Mutating a minibinder against a Planctomycetales stress protein

The target was a stress protein from Planctomycetales, possibly a single domain of it.

Target sequence: MAVQHMVWIRFKPEVSPERIRDHLDNLRSVRDRVPGVVELVIGENFTDRADGYTHGMIVTFNDRASLESYLPHPEHVKAAGPLRDDAQLMAMDIEH

Starting binder: GFSEEEKKRVREEAKENYKLLKKGDIDKVIEAILGKNKSERAVRLVRAYLEYIKEENDEEFFLMQYEKAKDYLKDKDQDEFARDFFI

The predicted pose of the binder on its target:
Amino acid sequence: MAVQHMVWIRFKPEVSPERIRDHLDNLRSVRDRVPGVVELVIGENFTDRADGYTHGMIVTFNDRASLESYLPHPEHVKAAGPLRDDAQLMAMDIEH
Amino acid sequence: GFSEEEKKRVREEAKENYKLLKKGDIDKVIEAILGKNKSERAVRLVRAYLEYIKEENDEEFFLMQYEKAKDYLKDKDQDEFARDFFI
């Protein structure tokens, strides 16, 4: 069953637009560096229903095992660590 | 955060644990990071992470990640650590 790993991102107010773009580019590059990522989309929230979260990311995997391999993968952790320093994160995982 | 003295102590601990990691003593490294009352999810994720790091031969990266993990665990339980550090 396919897995959607969904992340809500709320950048801190002091984080510049340039640094935000750098985070987004870095996260997009994870797709090519971590085996098992089928698709990765990330973008700016354009509605007012996300309780102040500014960006969203969806990472698609073929199965739970691929998600479980992605989470501890150094290329993912290298991107997620600095992101967590600059943003509040929330995640949800679903199967379909 | 760590004080400068705490950072120095944690860095030396990390260097010692890097030697253990390279020797294949992964369970000892997990114990050093998580302690004795380990959550199953935290152990699984940390083990997988350490297996990747062992193969990369990047001591500086390990030292940095060891310090970050220990700093996180000062204020968070292991389920919160597993959720947030590997989000």

All structures here were modelled, and every statement about binding is a prediction from those models, not a measurement.

Round 1 introduced Leu45Tyr + Gln65Val + Phe85Val into the starting binder, and the predicted binding outlook was strongly negative. Binder Leu45, in helix 3, had rested on target Leu71 and Pro72, Gln65 had grazed target Val77, and Phe85 had hydrogen-bonded to the backbone of target Arg84. The variant could not be placed reliably on the target, and no single mutation could be blamed.

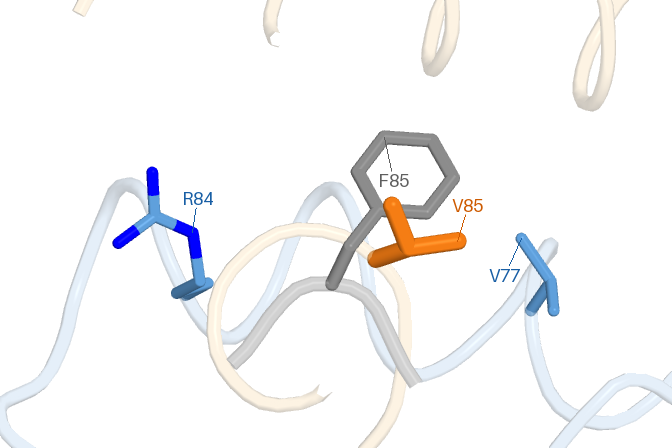
Phe85Val near target Val77 and Arg84, with the old side chain in gray, the new one in orange and target residues in blue. The close-ups each come from a single predicted structure, whose polar contacts are dashed; the discussion ignores those that don't recur across predictions.

Round 2 made Ile87Tyr, and the binder was predicted to bind less readily. Its C-terminal isoleucine had lain against target strand residues Leu89, Met90 and Ala91, with backbone hydrogen bonds to His5 and His76. Tyrosine kept only the His76 bond and the Ala91 contact, suggesting that a long, flat ring fitted this surface less well than a branched aliphatic group.

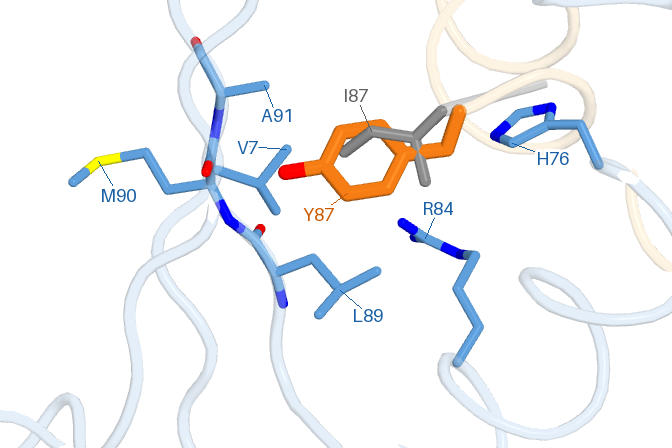
Ile87Tyr with target His76, Leu89, Met90 and Ala91.

Following Tyr52Phe in round 3, the target was expected to be bound about as well as by the running best. Either ring, projecting from binder helix 3, covered target Pro72, His73 and Pro74, so the hydroxyl apparently added little at this stage. Tyrosine was retained.

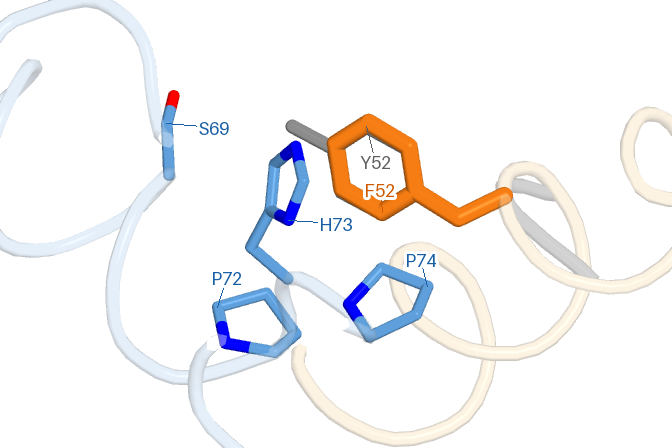
Tyr52Phe beside target Pro72, His73 and Pro74.

In round 4, Phe61Tyr + Phe85Met + Phe86Met seemed to hurt predicted binding severely. Binder Phe61 had leaned on target Lys78, Phe85 had bonded to the Arg84 backbone, and Phe86 had nestled against Leu71, Pro72 and Val77. No dependable complex emerged. Losing the ring at 86 was a plausible cause, but the mutations were not separated.

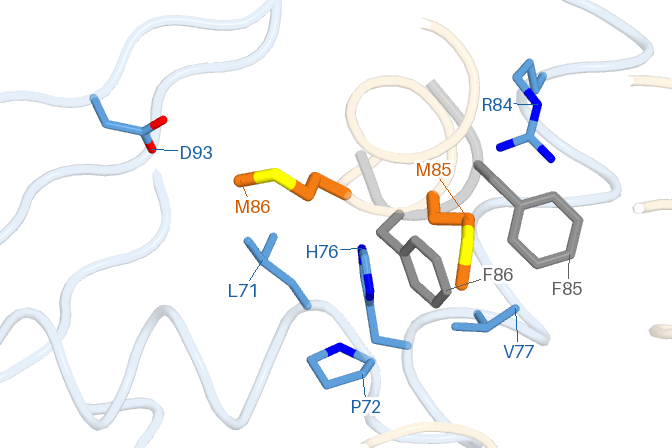
Phe86Met and Phe85Met, laid onto the earlier design's pose, near target Leu71, Pro72, Val77 and Arg84.

Round 5 combined Arg44Lys + Tyr52Arg + Glu56Ala, and predicted binding moved downward. Binder Lys44 preserved the salt bridge to target Glu68, but Arg52 held His73 and Pro74 without Pro72. Ala56 shed the glutamate's unfavorable proximity to target Glu75, along with its packing on Pro74. Poorer coverage of the prolines may have outweighed any relief from repulsion.

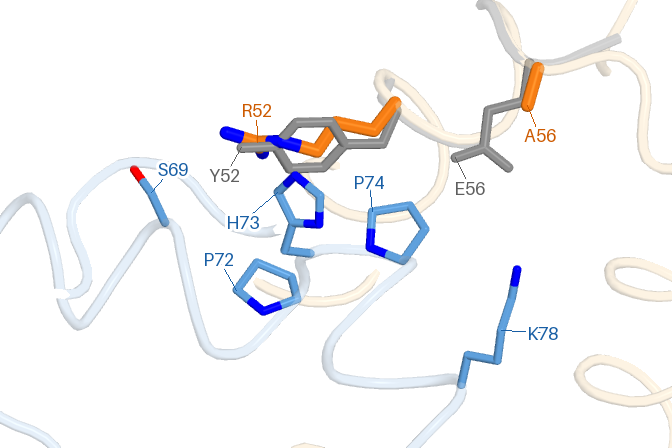
Tyr52Arg and Glu56Ala near target Pro72, His73 and Pro74.

For Met64Leu in round 6, the predicted outlook was positive, and the variant became the running best. Neither side chain at this helix 4 position made lasting contact with the target, yet binder Tyr52 gained a hydrogen bond to the backbone of target Ser69. Leucine, less flexible than methionine, may have adjusted the binder's own packing, though the contacts did not reveal how.

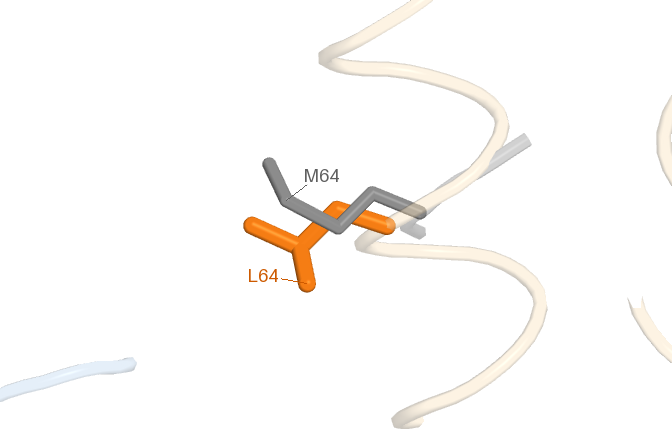
Met64Leu, with no target residue close enough to be drawn.

With Phe86Leu in round 7, the binder was predicted to bind far less readily. The phenylalanine, in the binder's tail, had touched target Leu71, Pro72 and Val77, whereas the leucine variant found no credible binding position. Together with the methionine of round 4, this suggested that the patch needed a broad aromatic ring and that hydrophobicity alone was insufficient.

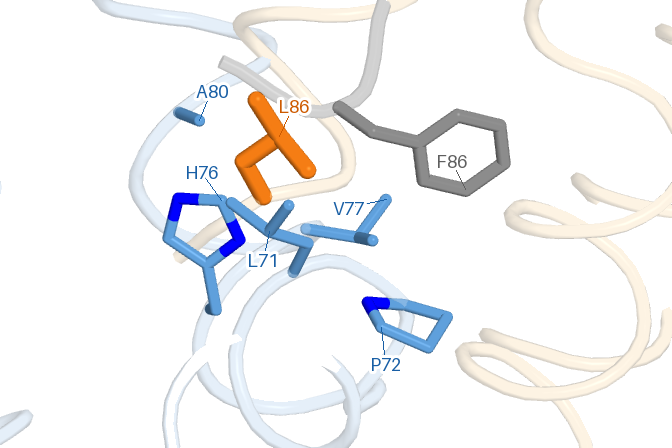
Phe86Leu, laid onto the earlier design's pose, near target Leu71, Pro72 and Val77.

Following Ala48Glu in round 8, the target was expected to be bound worse than by the running best. Both side chains met target Pro72 from binder helix 3, but the bond between binder Tyr52 and target Ser69 disappeared. A larger, charged group beside the proline, and near acidic target Glu68, probably disturbed a close fit.

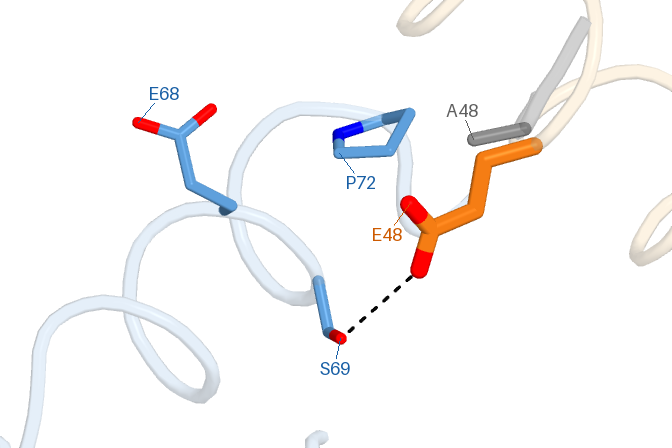
Ala48Glu with target Glu68, Ser69 and Pro72.

In round 9, Glu56Trp appeared to hurt predicted binding badly. The glutamate, in the loop after binder helix 3, had rested on target Pro74, and its replacement left the modelled complex uncertain. Although aromatic rings often stack well on proline, this loop may have lacked room for an indole.

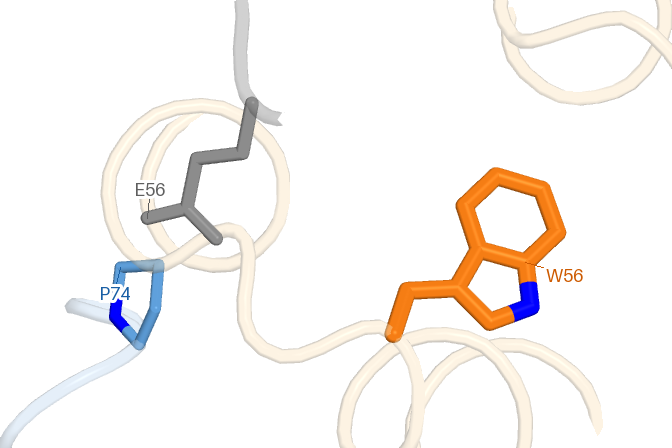
Glu56Trp, laid onto the earlier design's pose, beside target Pro74.

Round 10 tested Phe85Arg, and the direction of predicted binding was steeply downward. The backbone hydrogen bond from this helix 5 residue to target Arg84 gave way to a model with no reliable placement. Such a bond need not depend on the side chain, so a likelier explanation was positive charge near Arg84, or the loss of nonpolar support for the binder's tail.

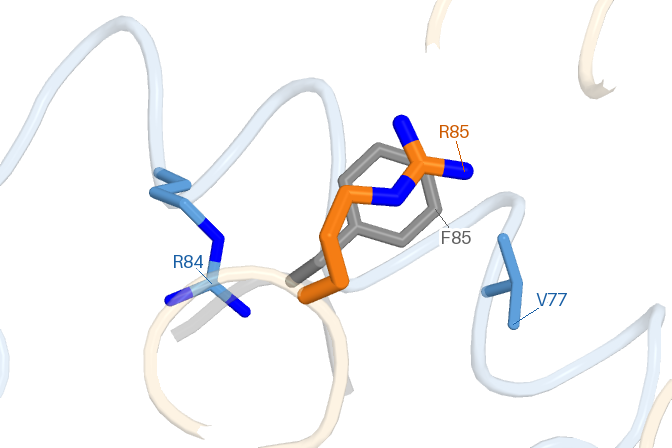
Phe85Arg near target Val77 and Arg84.

Round 11 brought Arg41Lys + Tyr49Trp + Phe85Met, with a positive predicted outlook, and all were carried forward. Binder Lys41 gave up the arginine's faint contact with target Glu68 and Leu71, Trp49 kept Pro72 but released Val77, and Met85 no longer held Arg84. Binder Ile87 also lost its bond to target His5. In exchange, binder Asp58 formed a salt bridge with target Lys78, and Phe61 reached Pro74. The gain may therefore have come from a resettling of the interface, with no one mutation earning the credit. Methionine at 85 was evidently tolerable here, making it a less likely culprit in round 4.

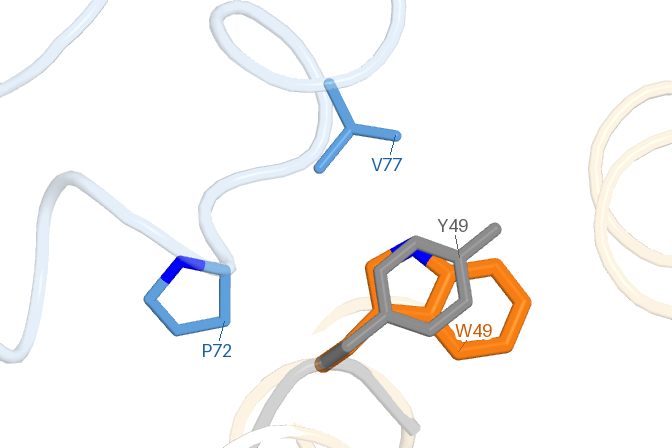
Tyr49Trp with target Pro72 and Val77.

With Tyr52Lys + Phe61Met + Asp84Asn in round 12, the binder was predicted to bind much less readily. Binder Lys52 lost target Ser69 and Pro72, and Met61 lost Val77. The Asp58 salt bridge to target Lys78 and the Glu56 contact with Pro74 also vanished. There were gains: binder Asn84 hydrogen-bonded to target Arg84, Gln65 bonded to the Pro74 backbone, Trp49 touched Pro74 and Met85 touched Val77. These apparently could not make up for exchanging aromatic rings for flexible chains.

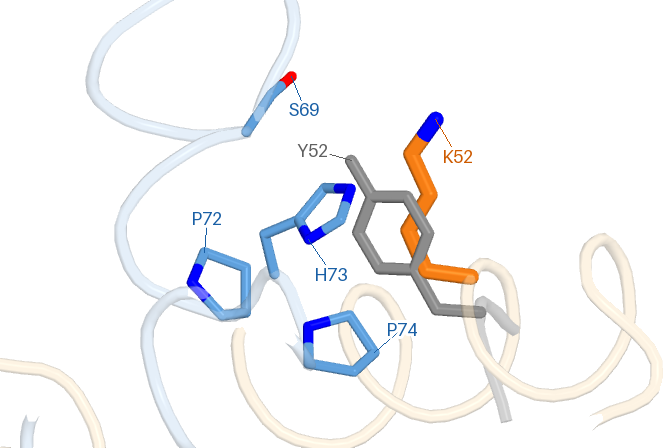
Tyr52Lys near target Ser69, Pro72, His73 and Pro74.

Following Ile53Val in round 13, the target was expected to be bound better than by the running best, and valine was kept. The isoleucine, in binder helix 3, had pressed on target Pro74, which the shorter valine only brushed. Trimming a carbon may have eased crowding around the proline, but the contacts alone did not explain the gain.

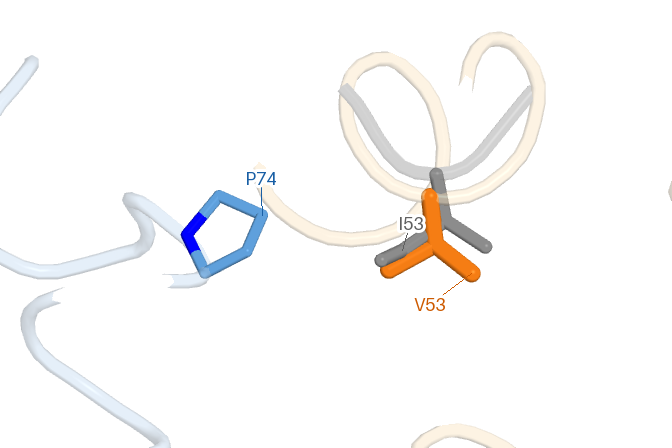
Ile53Val beside target Pro74.

In round 14, Arg44Gln + Glu56Gln + Phe61Leu seemed to do great harm to predicted binding, and no trustworthy complex was obtained. Neutral glutamine at binder position 44 could not sustain the salt bridge to target Glu68, while leucine offered less surface than the Phe61 ring that had spanned target Pro74, Val77 and Lys78. Any benefit from neutralizing binder Glu56 near target Glu75 was hidden.

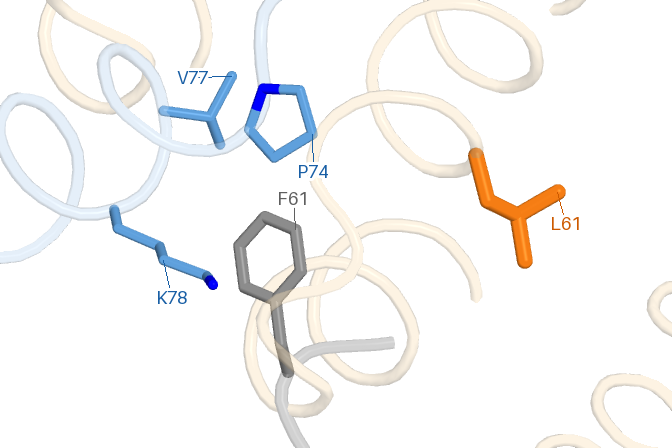
Phe61Leu, laid onto the earlier design's pose, near target Pro74, Val77 and Lys78.

Round 15 joined Leu45Phe + Phe61Met + Lys68Trp, and predicted binding went sharply downward, again without a settled complex. Binder Leu45 had lain on target Pro72, Phe61 had covered Pro74, Val77 and Lys78, and Lys68 in helix 4 had formed a salt bridge with target Asp85. Crowding at 45, the missing ring at 61 and the lost charge pair could each have contributed.

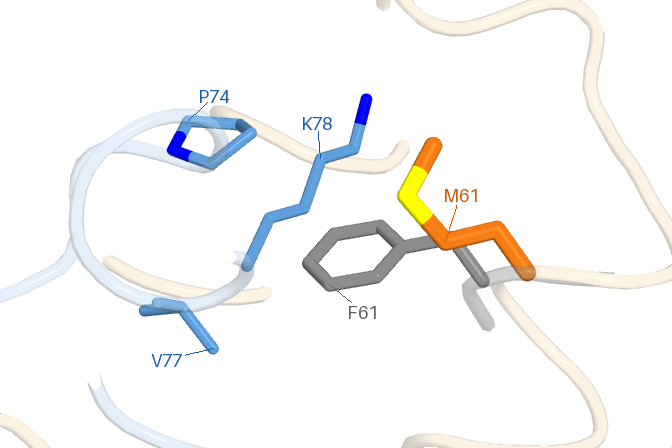
Phe61Met, laid onto the earlier design's pose, near target Pro74, Val77 and Lys78.

For Tyr52Ile + Phe61Trp + Ile87Val in round 16, the predicted outlook was strongly negative, and the binder's position became uncertain. Isoleucine lacked the ring and hydroxyl with which binder Tyr52 had engaged target Ser69 and Pro72 through Pro74. Tryptophan added bulk where Phe61 had met Pro74, Val77 and Lys78, and valine shortened the side chain that had reached target Leu89 through Ala91. Their separate effects remained unknown.

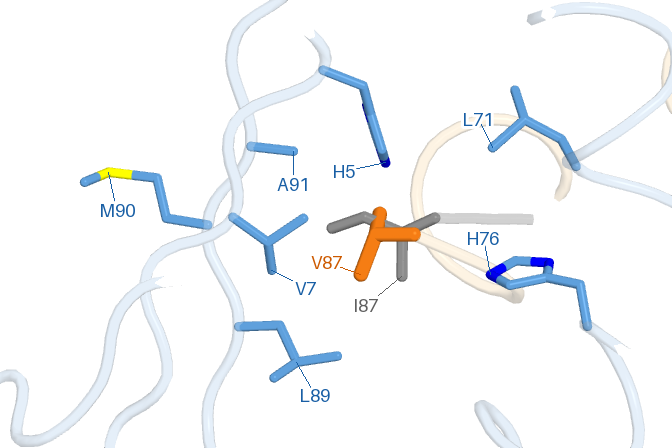
Ile87Val with target His76, Leu89, Met90 and Ala91.

The best design overall was that of round 13, carrying Arg41Lys + Tyr49Trp + Ile53Val + Met64Leu + Phe85Met. Its interface was modelled with confidence, and it was predicted to bind far better than the starting binder.

Final binder: GFSEEEKKRVREEAKENYKLLKKGDIDKVIEAILGKNKSEKAVRLVRAWLEYVKEENDEEFFLLQYEKAKDYLKDKDQDEFARDMFI

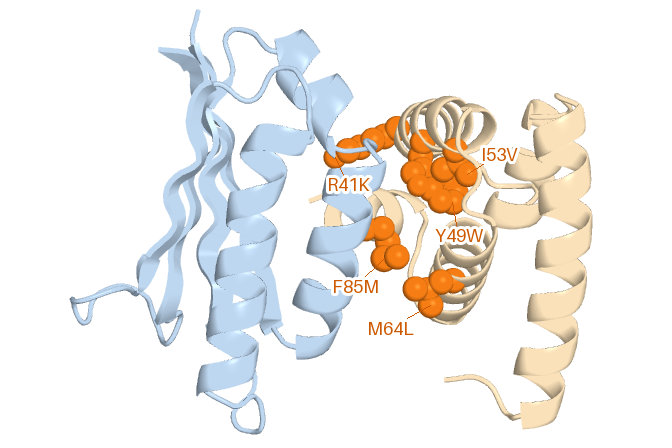
The final complex, with the target in pale blue, the binder in pale orange and side chains that differ from the start as orange spheres.

For this target, the predictions favored close, largely aromatic packing around Pro72, Pro74 and Val77. The binder supplied it with phenylalanine at 86 and a ring at 52, where tyrosine could also bond to the target's Ser69 backbone, supported by Leu45, a small Ala48 and Trp49. Phe61 appeared to belong to this group, although it was only ever replaced alongside other residues. Isoleucine at 87 suited the target strand from Leu89 to Ala91. The favored design also paired binder Arg44, Asp58 and Lys68 with target Glu68, Lys78 and Asp85, respectively, though none of these salt bridges was tested alone.

The predictions argued against leucine at binder position 86, glutamate at 48, tryptophan at 56, arginine at 85 and tyrosine at 87, and, less directly, against flexible cations at 52. They favored keeping the main anchors intact and making modest aliphatic changes beside or behind them, such as valine at 53 and leucine at 64.